Interviewer: The target is a DUF86 domain-containing protein from Chloroflexota.

Target sequence: MPGRDWRFRLDHIVEAIDYILGYTQGLTFEQFCQNSMAVHATIHNFEIVGEAARNVPQALKDQHPEVPWQDMIDMRNVVAHHYFGIELTIIWRTIQNNLPPLAIQIRDILDSHDDV

Starting minibinder: MKPFRELSESEQQMLIAAAAASASGEAESFDELVRRMVEFIREERGIDVSFEELKRKVEELMQ

Co-folded model of the target and the binder:
């Protein structure tokens, strides 16, 4: 029971990351900022990642301290405001630099626990 | 308290993203947002960072 529950959470994380990468594929930063549908869809999927990460068992998180679990959880609160452009820039840098290796890390967890 | 400069580039960027998400809201200036982020990083994550250090890193990411 617990083992199936955590796998479901990791599957959701990978799926949400893949959606974000798909929505932003081939865009420049300016194109991303001007595409409100892509921005809102990205924010929604960050919420999914964070909520799924919150529900991953602590024992599993302890086995994989290289994964930024708490940062993922806190990204649930990401909001796209136009006050300074800072939030969109930070979101964009996260998508470009952090999400691809994170997806690999989560997939590796899923694969390593399949090989009992 | 672990110094921010000892984190990898990837760890710094992810922490900044989390701090910005948690500290954003009605910040009235860039400097105010950075101060809120410093408070979050120090108090919630126990990572030692100064205002000047974090501001420089955020400005670097904004380029």
């Amino acid at each position: 029971m617990p083992g199936r529950d955590w796998r479901f959470r990791l599957d959701h994380i990978v799926e949400a990351i893949d959606y974000i990468l798909g929505y932003t594929q081939g865009l420049t930063f300016e194109q991303f900022c001007q595409n409100s549908m892509a921005v809102h869809a990205t924010i929604h999927n960050f919420e999914i990642v964070g909520e799924a990460a919150r529900n991953v068992p602590q024992a599993l998180k302890d086995q994989h301290p290289e994964v930024p679990w708490q940062d993922m959880i806190d990204m649930r609160n990401v909001v796209a405001h136009h006050y300074f452009g800072i939030e969109l820039t930070i979101i964009w840098r996260t998508i470009q630099n952090n999400l691809p290796p994170l997806a690999i890390q989560i997939r590796d967890i899923l694969d390593s626990h399949d090989d009992v | 308290m672990k110094p921010f400069r000892e984190l990898s580039e990837s760890e710094q960027q992810m922490l900044i993203a989390a701090a910005a998400a948690s500290a954003s809201g009605e910040a009235e200036s860039f400097d105010e947002l950075v101060r809120r982020m410093v408070e979050f990083i120090r108090e919630e994550r126990g990572i030692d960072v100064s205002f000047e250090e974090l501001k420089r890193k955020v400005e670097e990411l904004m380029q």

Designer: All structures and outcomes here are computed, and none has been tested by experiment.

Interviewer: The first round makes M14G, L33W and M62A in the binder. What do the original residues touch?

Designer: Met14 lies against the target's Pro68, Asp71, Met72 and Asn98, Leu33 against its Ile86, and Met62 against Ile86 and Thr89. Predicted affinity decreases. Trp33 adds target Phe84 and Glu87, but Gly14 makes almost no contact and Ala62 loses Thr89. The lost packing probably outweighs the gain.

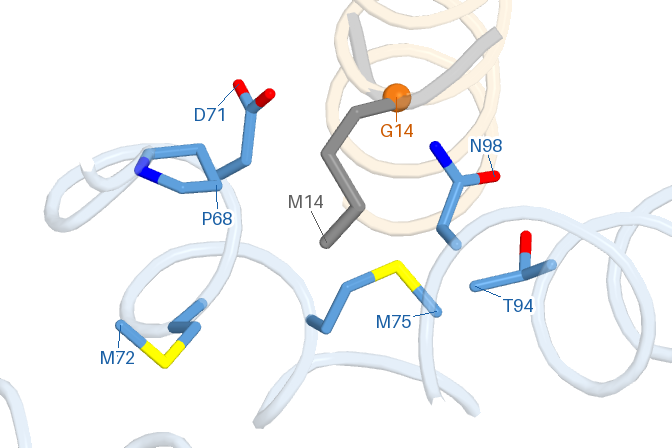
M14G is shown near target Pro68, Asp71, Met72 and Asn98, with the old side chain gray, the new residue orange and the target blue. These views use one predicted model apiece and draw its polar contacts as dashes; some don't hold up in repeat predictions, and the text doesn't count them.

Interviewer: What about M14N, R45Y and M62K?

Designer: Alongside the two methionines, this replaces binder Arg45, which forms salt bridges with target Asp71 and Asp74 and a hydrogen bond to Gln70's backbone. Predicted affinity decreases sharply. No reliable pose emerges, though losing both greasy packing and a charge pair is a plausible cause.

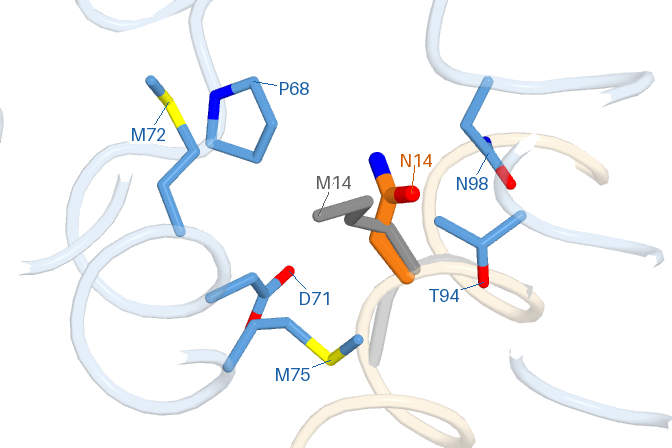
M14N is overlaid on the incumbent's pose beside target Pro68, Met72 and Asn98.

Interviewer: And M14N with R45K and M62L?

Designer: The same three sets of contacts are at stake. This too is expected to reduce affinity greatly, and the binder cannot be placed with confidence. Keeping a positive charge at 45 and a hydrophobe at 62 is not enough, which casts suspicion on the shared Asn14.

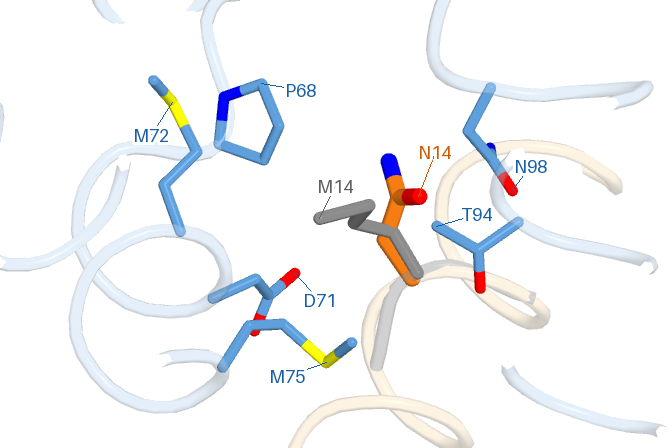
M14N is superimposed on the incumbent's pose near target Asp71, Met72 and Met75.

Interviewer: Next come M14F, V58I and M62R.

Designer: Both methionines change again, along with binder Val58, which has no steady target contact. Predicted affinity increases, and this becomes the incumbent. Phe14 keeps methionine's partners and adds target Met75, Thr94 and Leu102, while Ile58 and Arg62 both meet Ile86. An aromatic ring filling a largely nonpolar site is the likeliest explanation, although it is not tested alone.

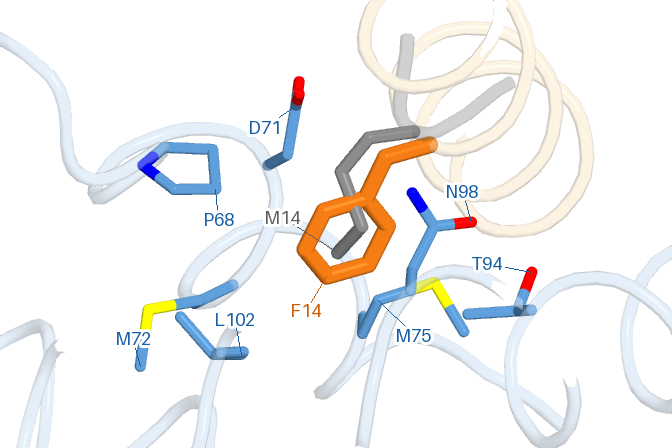
M14F is shown among target Pro68, Met72, Met75, Thr94 and Leu102.

Interviewer: From there, how do A17K, R45K and R62L fare?

Designer: Binder Ala17 sits against target Met75 and Thr94, Arg45 pairs with the two aspartates, and Arg62 rests on Ile86. A large decrease in affinity is predicted, with no dependable pose. Lysine may be too long and charged for alanine's snug spot.

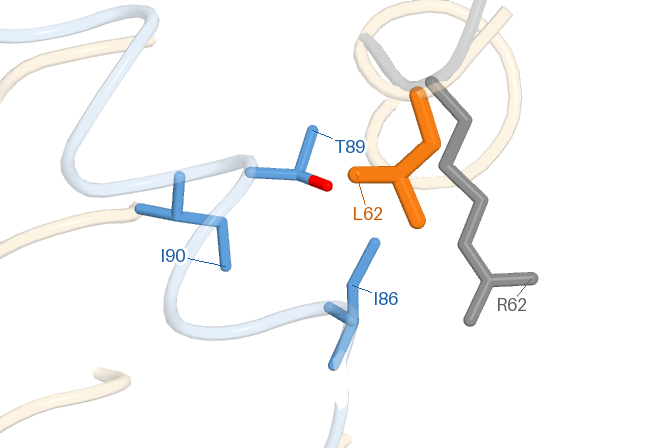
R62L is overlaid on the incumbent's pose near target Ile86, Thr89 and Ile90.

Interviewer: Suppose the mutations are A17G, A20Q and F30Y.

Designer: Besides Ala17, these affect binder Ala20, which grazes target Ile90, and Phe30, which lies on Ile86. Predicted affinity is essentially unchanged, so the incumbent stays. Gln20 packs against target Glu87 and Ile90, and Tyr30 adds Phe84, but Gly17 loosens its contacts and Arg45 loses its backbone hydrogen bond. Gains and losses may cancel.

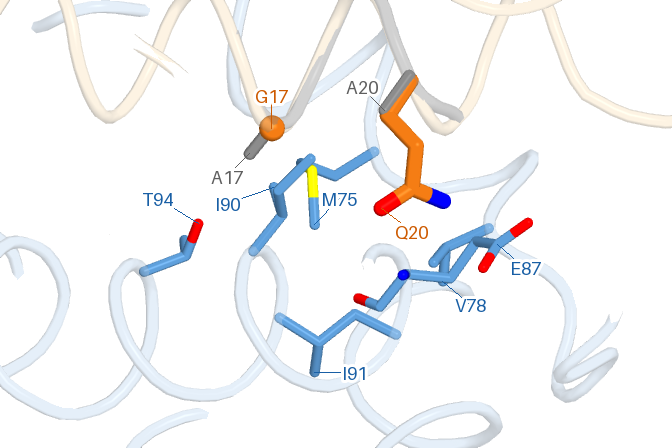
A17G and A20Q are shown with target Met75, Glu87, Ile90 and Thr94.

Interviewer: What happens with L15F, A17R and S22D?

Designer: Binder Leu15 only brushes target Asp71, Ser22 brushes Asp74 and Asn77, and Ala17 is tucked against Met75 and Thr94. The set is expected to reduce affinity severely, and the pose is uncertain. Arg17 could crowd the interface, and Asp22 could repel the target's Asp74.

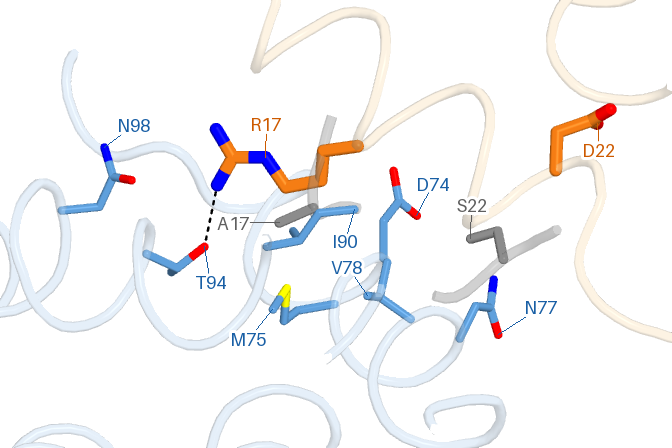
A17R and S22D appear beside target Asp74, Met75, Asn77 and Thr94.

Interviewer: Take F14L, S22N and R62M.

Designer: Binder Phe14 fills its broad site, Ser22 is peripheral, and Arg62 touches target Ile86. Here predicted affinity decreases. Asn22 gains hydrogen bonds to target Asn77 and Asp74's backbone, and Met62 regains Thr89, but Leu14 loses Met72, Met75, Thr94 and Leu102. New polar contacts apparently cannot make up for an underfilled site.

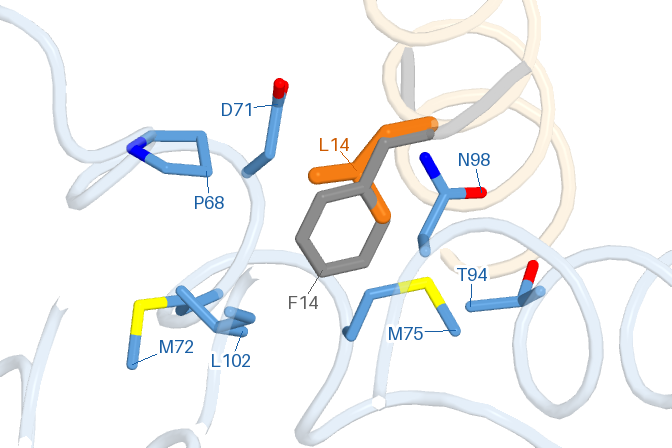
F14L is shown among target Met72, Met75, Thr94 and Leu102.

Interviewer: How about S22T, F30Y and I58L?

Designer: Binder Ser22 skims target Asp74 and Asn77, while Phe30 and Ile58 both contact Ile86. These mutations are expected to enhance affinity, and all carry forward. Leu58 now reaches target Ile90 as well, whereas Thr22 and Tyr30 keep the same partners. Leucine's shape may suit the two isoleucines better, but the credit cannot be separated.

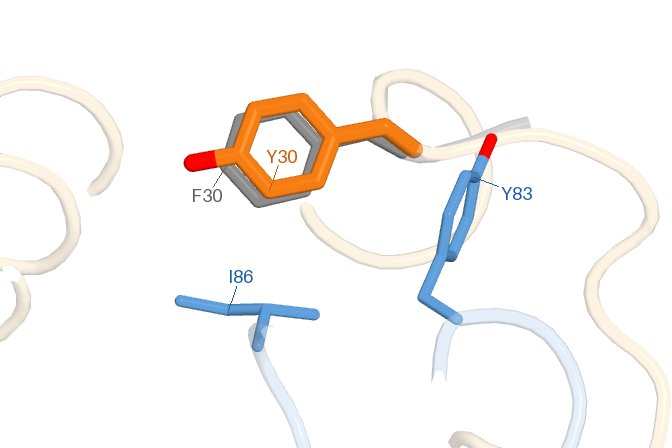
F30Y is shown near target Tyr83 and Ile86.

Interviewer: Then F14N, A20Y and G25Y?

Designer: Binder Phe14 has extensive packing, Ala20 hardly meets target Ile90, and Gly25 is a loop residue without steady contact. Predicted affinity decreases steeply. As in the other Asn14 variants, no trustworthy pose forms. A small amide probably suits this site poorly, though the tyrosines could contribute.

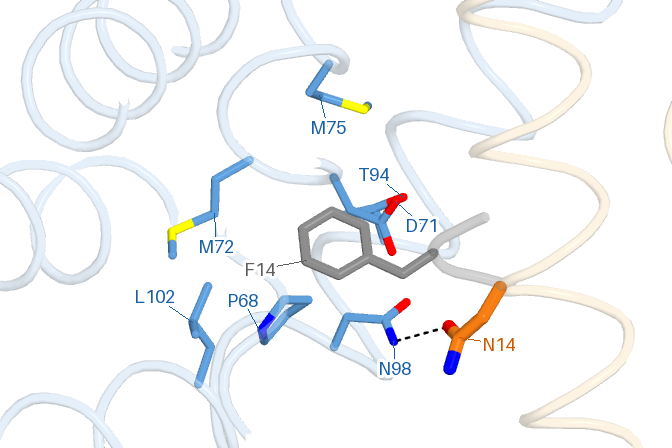
F14N is shown with target Pro68, Met72, Met75 and Leu102.

Interviewer: What do A27M, L58Q and L61E do?

Designer: Binder Ala27 has no steady partner, Leu58 covers target Ile86 and Ile90, and Leu61's backbone hydrogen-bonds to Arg93. Expected affinity decreases greatly, with no convincing placement. Making two leucines polar could weaken both the hydrophobic contact and the binder's own helix packing.

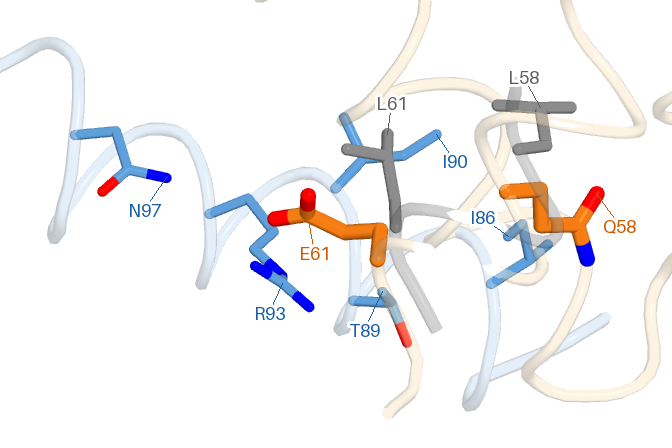
L61E and L58Q are overlaid on the incumbent's pose near target Ile86, Ile90 and Arg93.

Interviewer: Consider I16L, Y30S and Q63E.

Designer: Binder Ile16 rests on target Ile90 and Tyr30 on Ile86, while Gln63 lightly touches Arg93. The result is a large predicted decrease in affinity. Leu16 and Ser30 scarcely reach those isoleucines, and Glu63 forms no salt bridge with Arg93. Uncovering the hydrophobic patch is the probable cost.

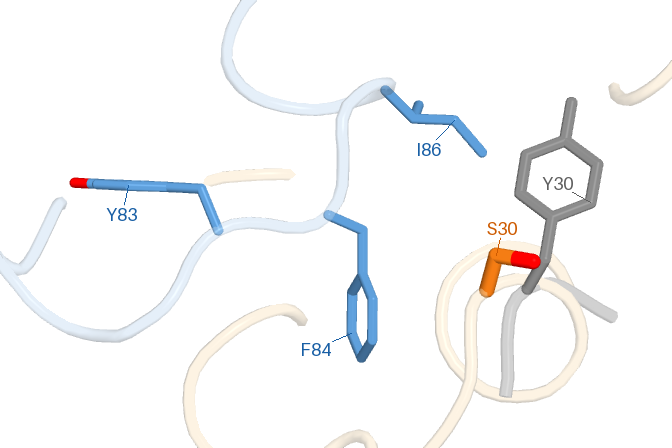
Y30S is shown beside target Tyr83, Phe84 and Ile86.

Interviewer: And Q13F, T22V and R62M?

Designer: Binder Gln13 hydrogen-bonds to target Asn97, Asn98 and Arg93's backbone. Thr22 skims Asp74 and Asn77, and Arg62 meets Ile86. The combination is expected to reduce affinity heavily, leaving the pose unresolved. Phenylalanine cannot supply glutamine's hydrogen bonds, which may explain it.

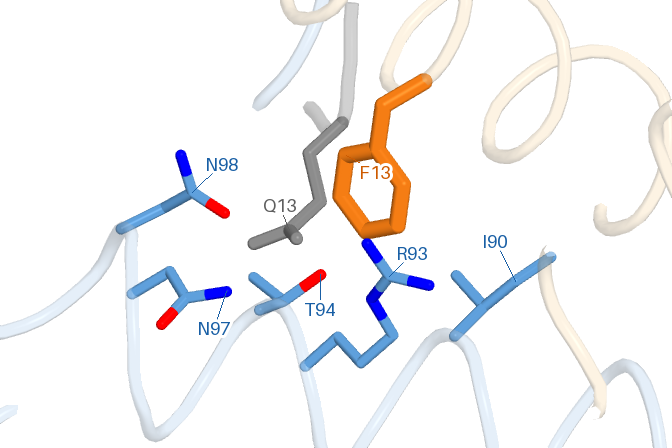
Q13F is shown near target Arg93, Asn97 and Asn98.

Interviewer: Where do L15Y, L33Y and R62L lead?

Designer: Binder Leu15 grazes target Asp71, Leu33 grazes Ile86 and Glu87, and Arg62 lies on Ile86. Predicted affinity decreases by a wide margin. Both tyrosines pack more closely and Leu62 adds target Thr89, but Phe14 loses Met72 and Met75, and Gln13 trades its Asn97 hydrogen bond for others. Added bulk may shift the first helix out of its seat.

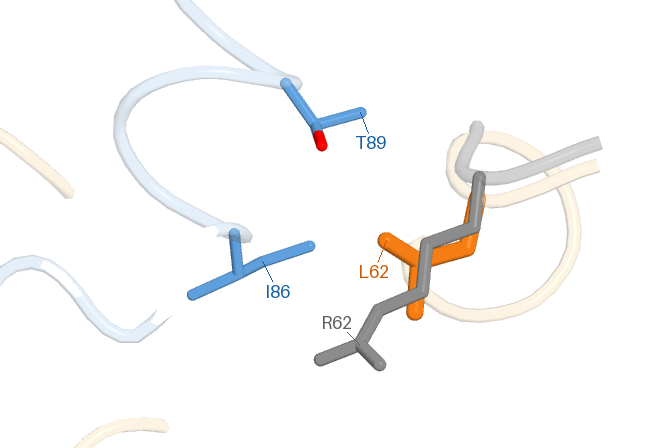
R62L is shown with target Ile86 and Thr89.

Interviewer: What of S29G, E60D and R62I?

Designer: Binder Ser29 has no steady contact, Glu60 just reaches target Arg93, and Arg62 touches Ile86. This is expected to reduce affinity. The contacts are essentially the same afterward and do not explain why.

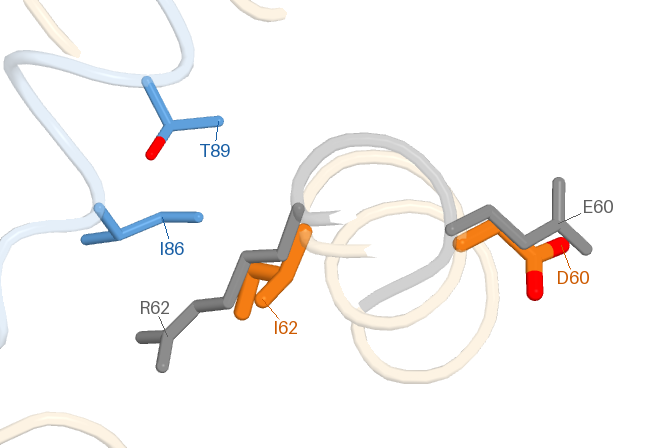
R62I and E60D are shown near target Ile86 and Thr89.

Interviewer: And G25A, Y30F and R45Y?

Designer: Binder Gly25 has no steady partner, Tyr30 covers target Ile86, and Arg45 forms salt bridges with Asp71 and Asp74. Predicted affinity decreases substantially. Tyr45 hydrogen-bonds to both aspartates and Phe30 adds target Phe84, but Ala17, Leu58 and Leu61 each lose a contact. Neutral hydrogen bonds are probably a poor substitute for charge pairing here.

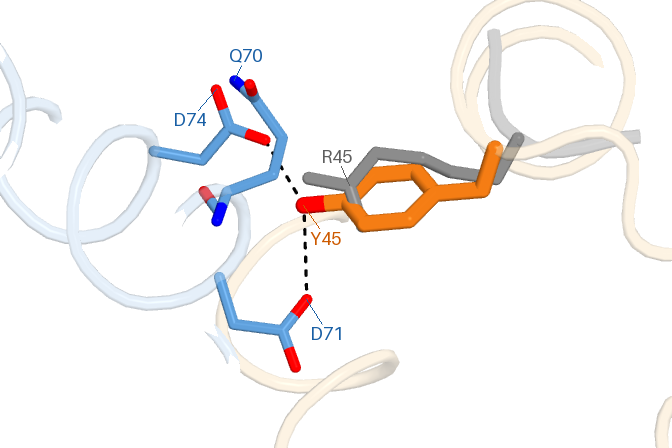
R45Y is shown beside target Gln70, Asp71 and Asp74.

Interviewer: Which design comes out best overall?

Designer: The one from the ninth round, carrying M14F, S22T, F30Y, V58L and M62R relative to the start. Its predicted affinity is far higher, and its interface is modelled with confidence.

Final sequence: MKPFRELSESEQQFLIAAAAATASGEAESYDELVRRMVEFIREERGIDVSFEELKRKLEELRQ

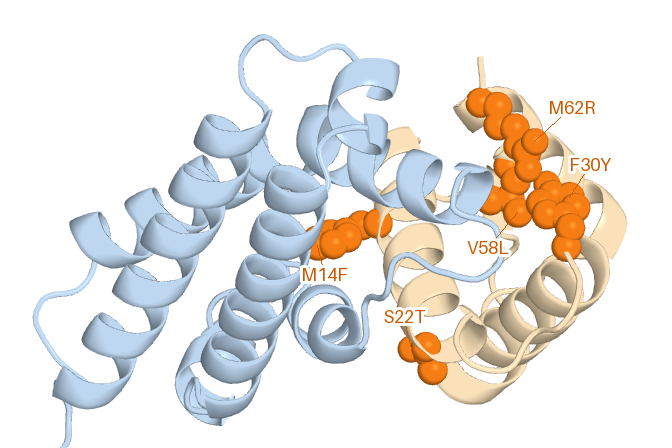
The final complex has the target in pale blue, the binder in pale orange and the side chains that differ from the start as orange spheres.

Interviewer: So what does this target want from a binder?

Designer: The predictions favor phenylalanine at binder position 14, filling the site around target Pro68, Met72, Met75 and Leu102, with small residues at 17, 18 and 21 along the same helix. They favor hydrophobic cover for target Ile86 and Ile90, supplied by binder Ile16, Tyr30 and Leu58. Among polar contacts, they favor binder Arg45 against target Asp71 and Asp74, and Ser10 and Gln13 hydrogen-bonding at the target's Asn97 and Asn98 patch. Binder Arg62 stays, though its contacts do not show why it would be preferred.

Mutations always come in groups, so each preference is an inference. The predictions argue against small or polar residues at 14, long charged ones at 17, uncovering the target's isoleucines, giving up the salt bridges, and adding peripheral bulk at the expense of the central packing.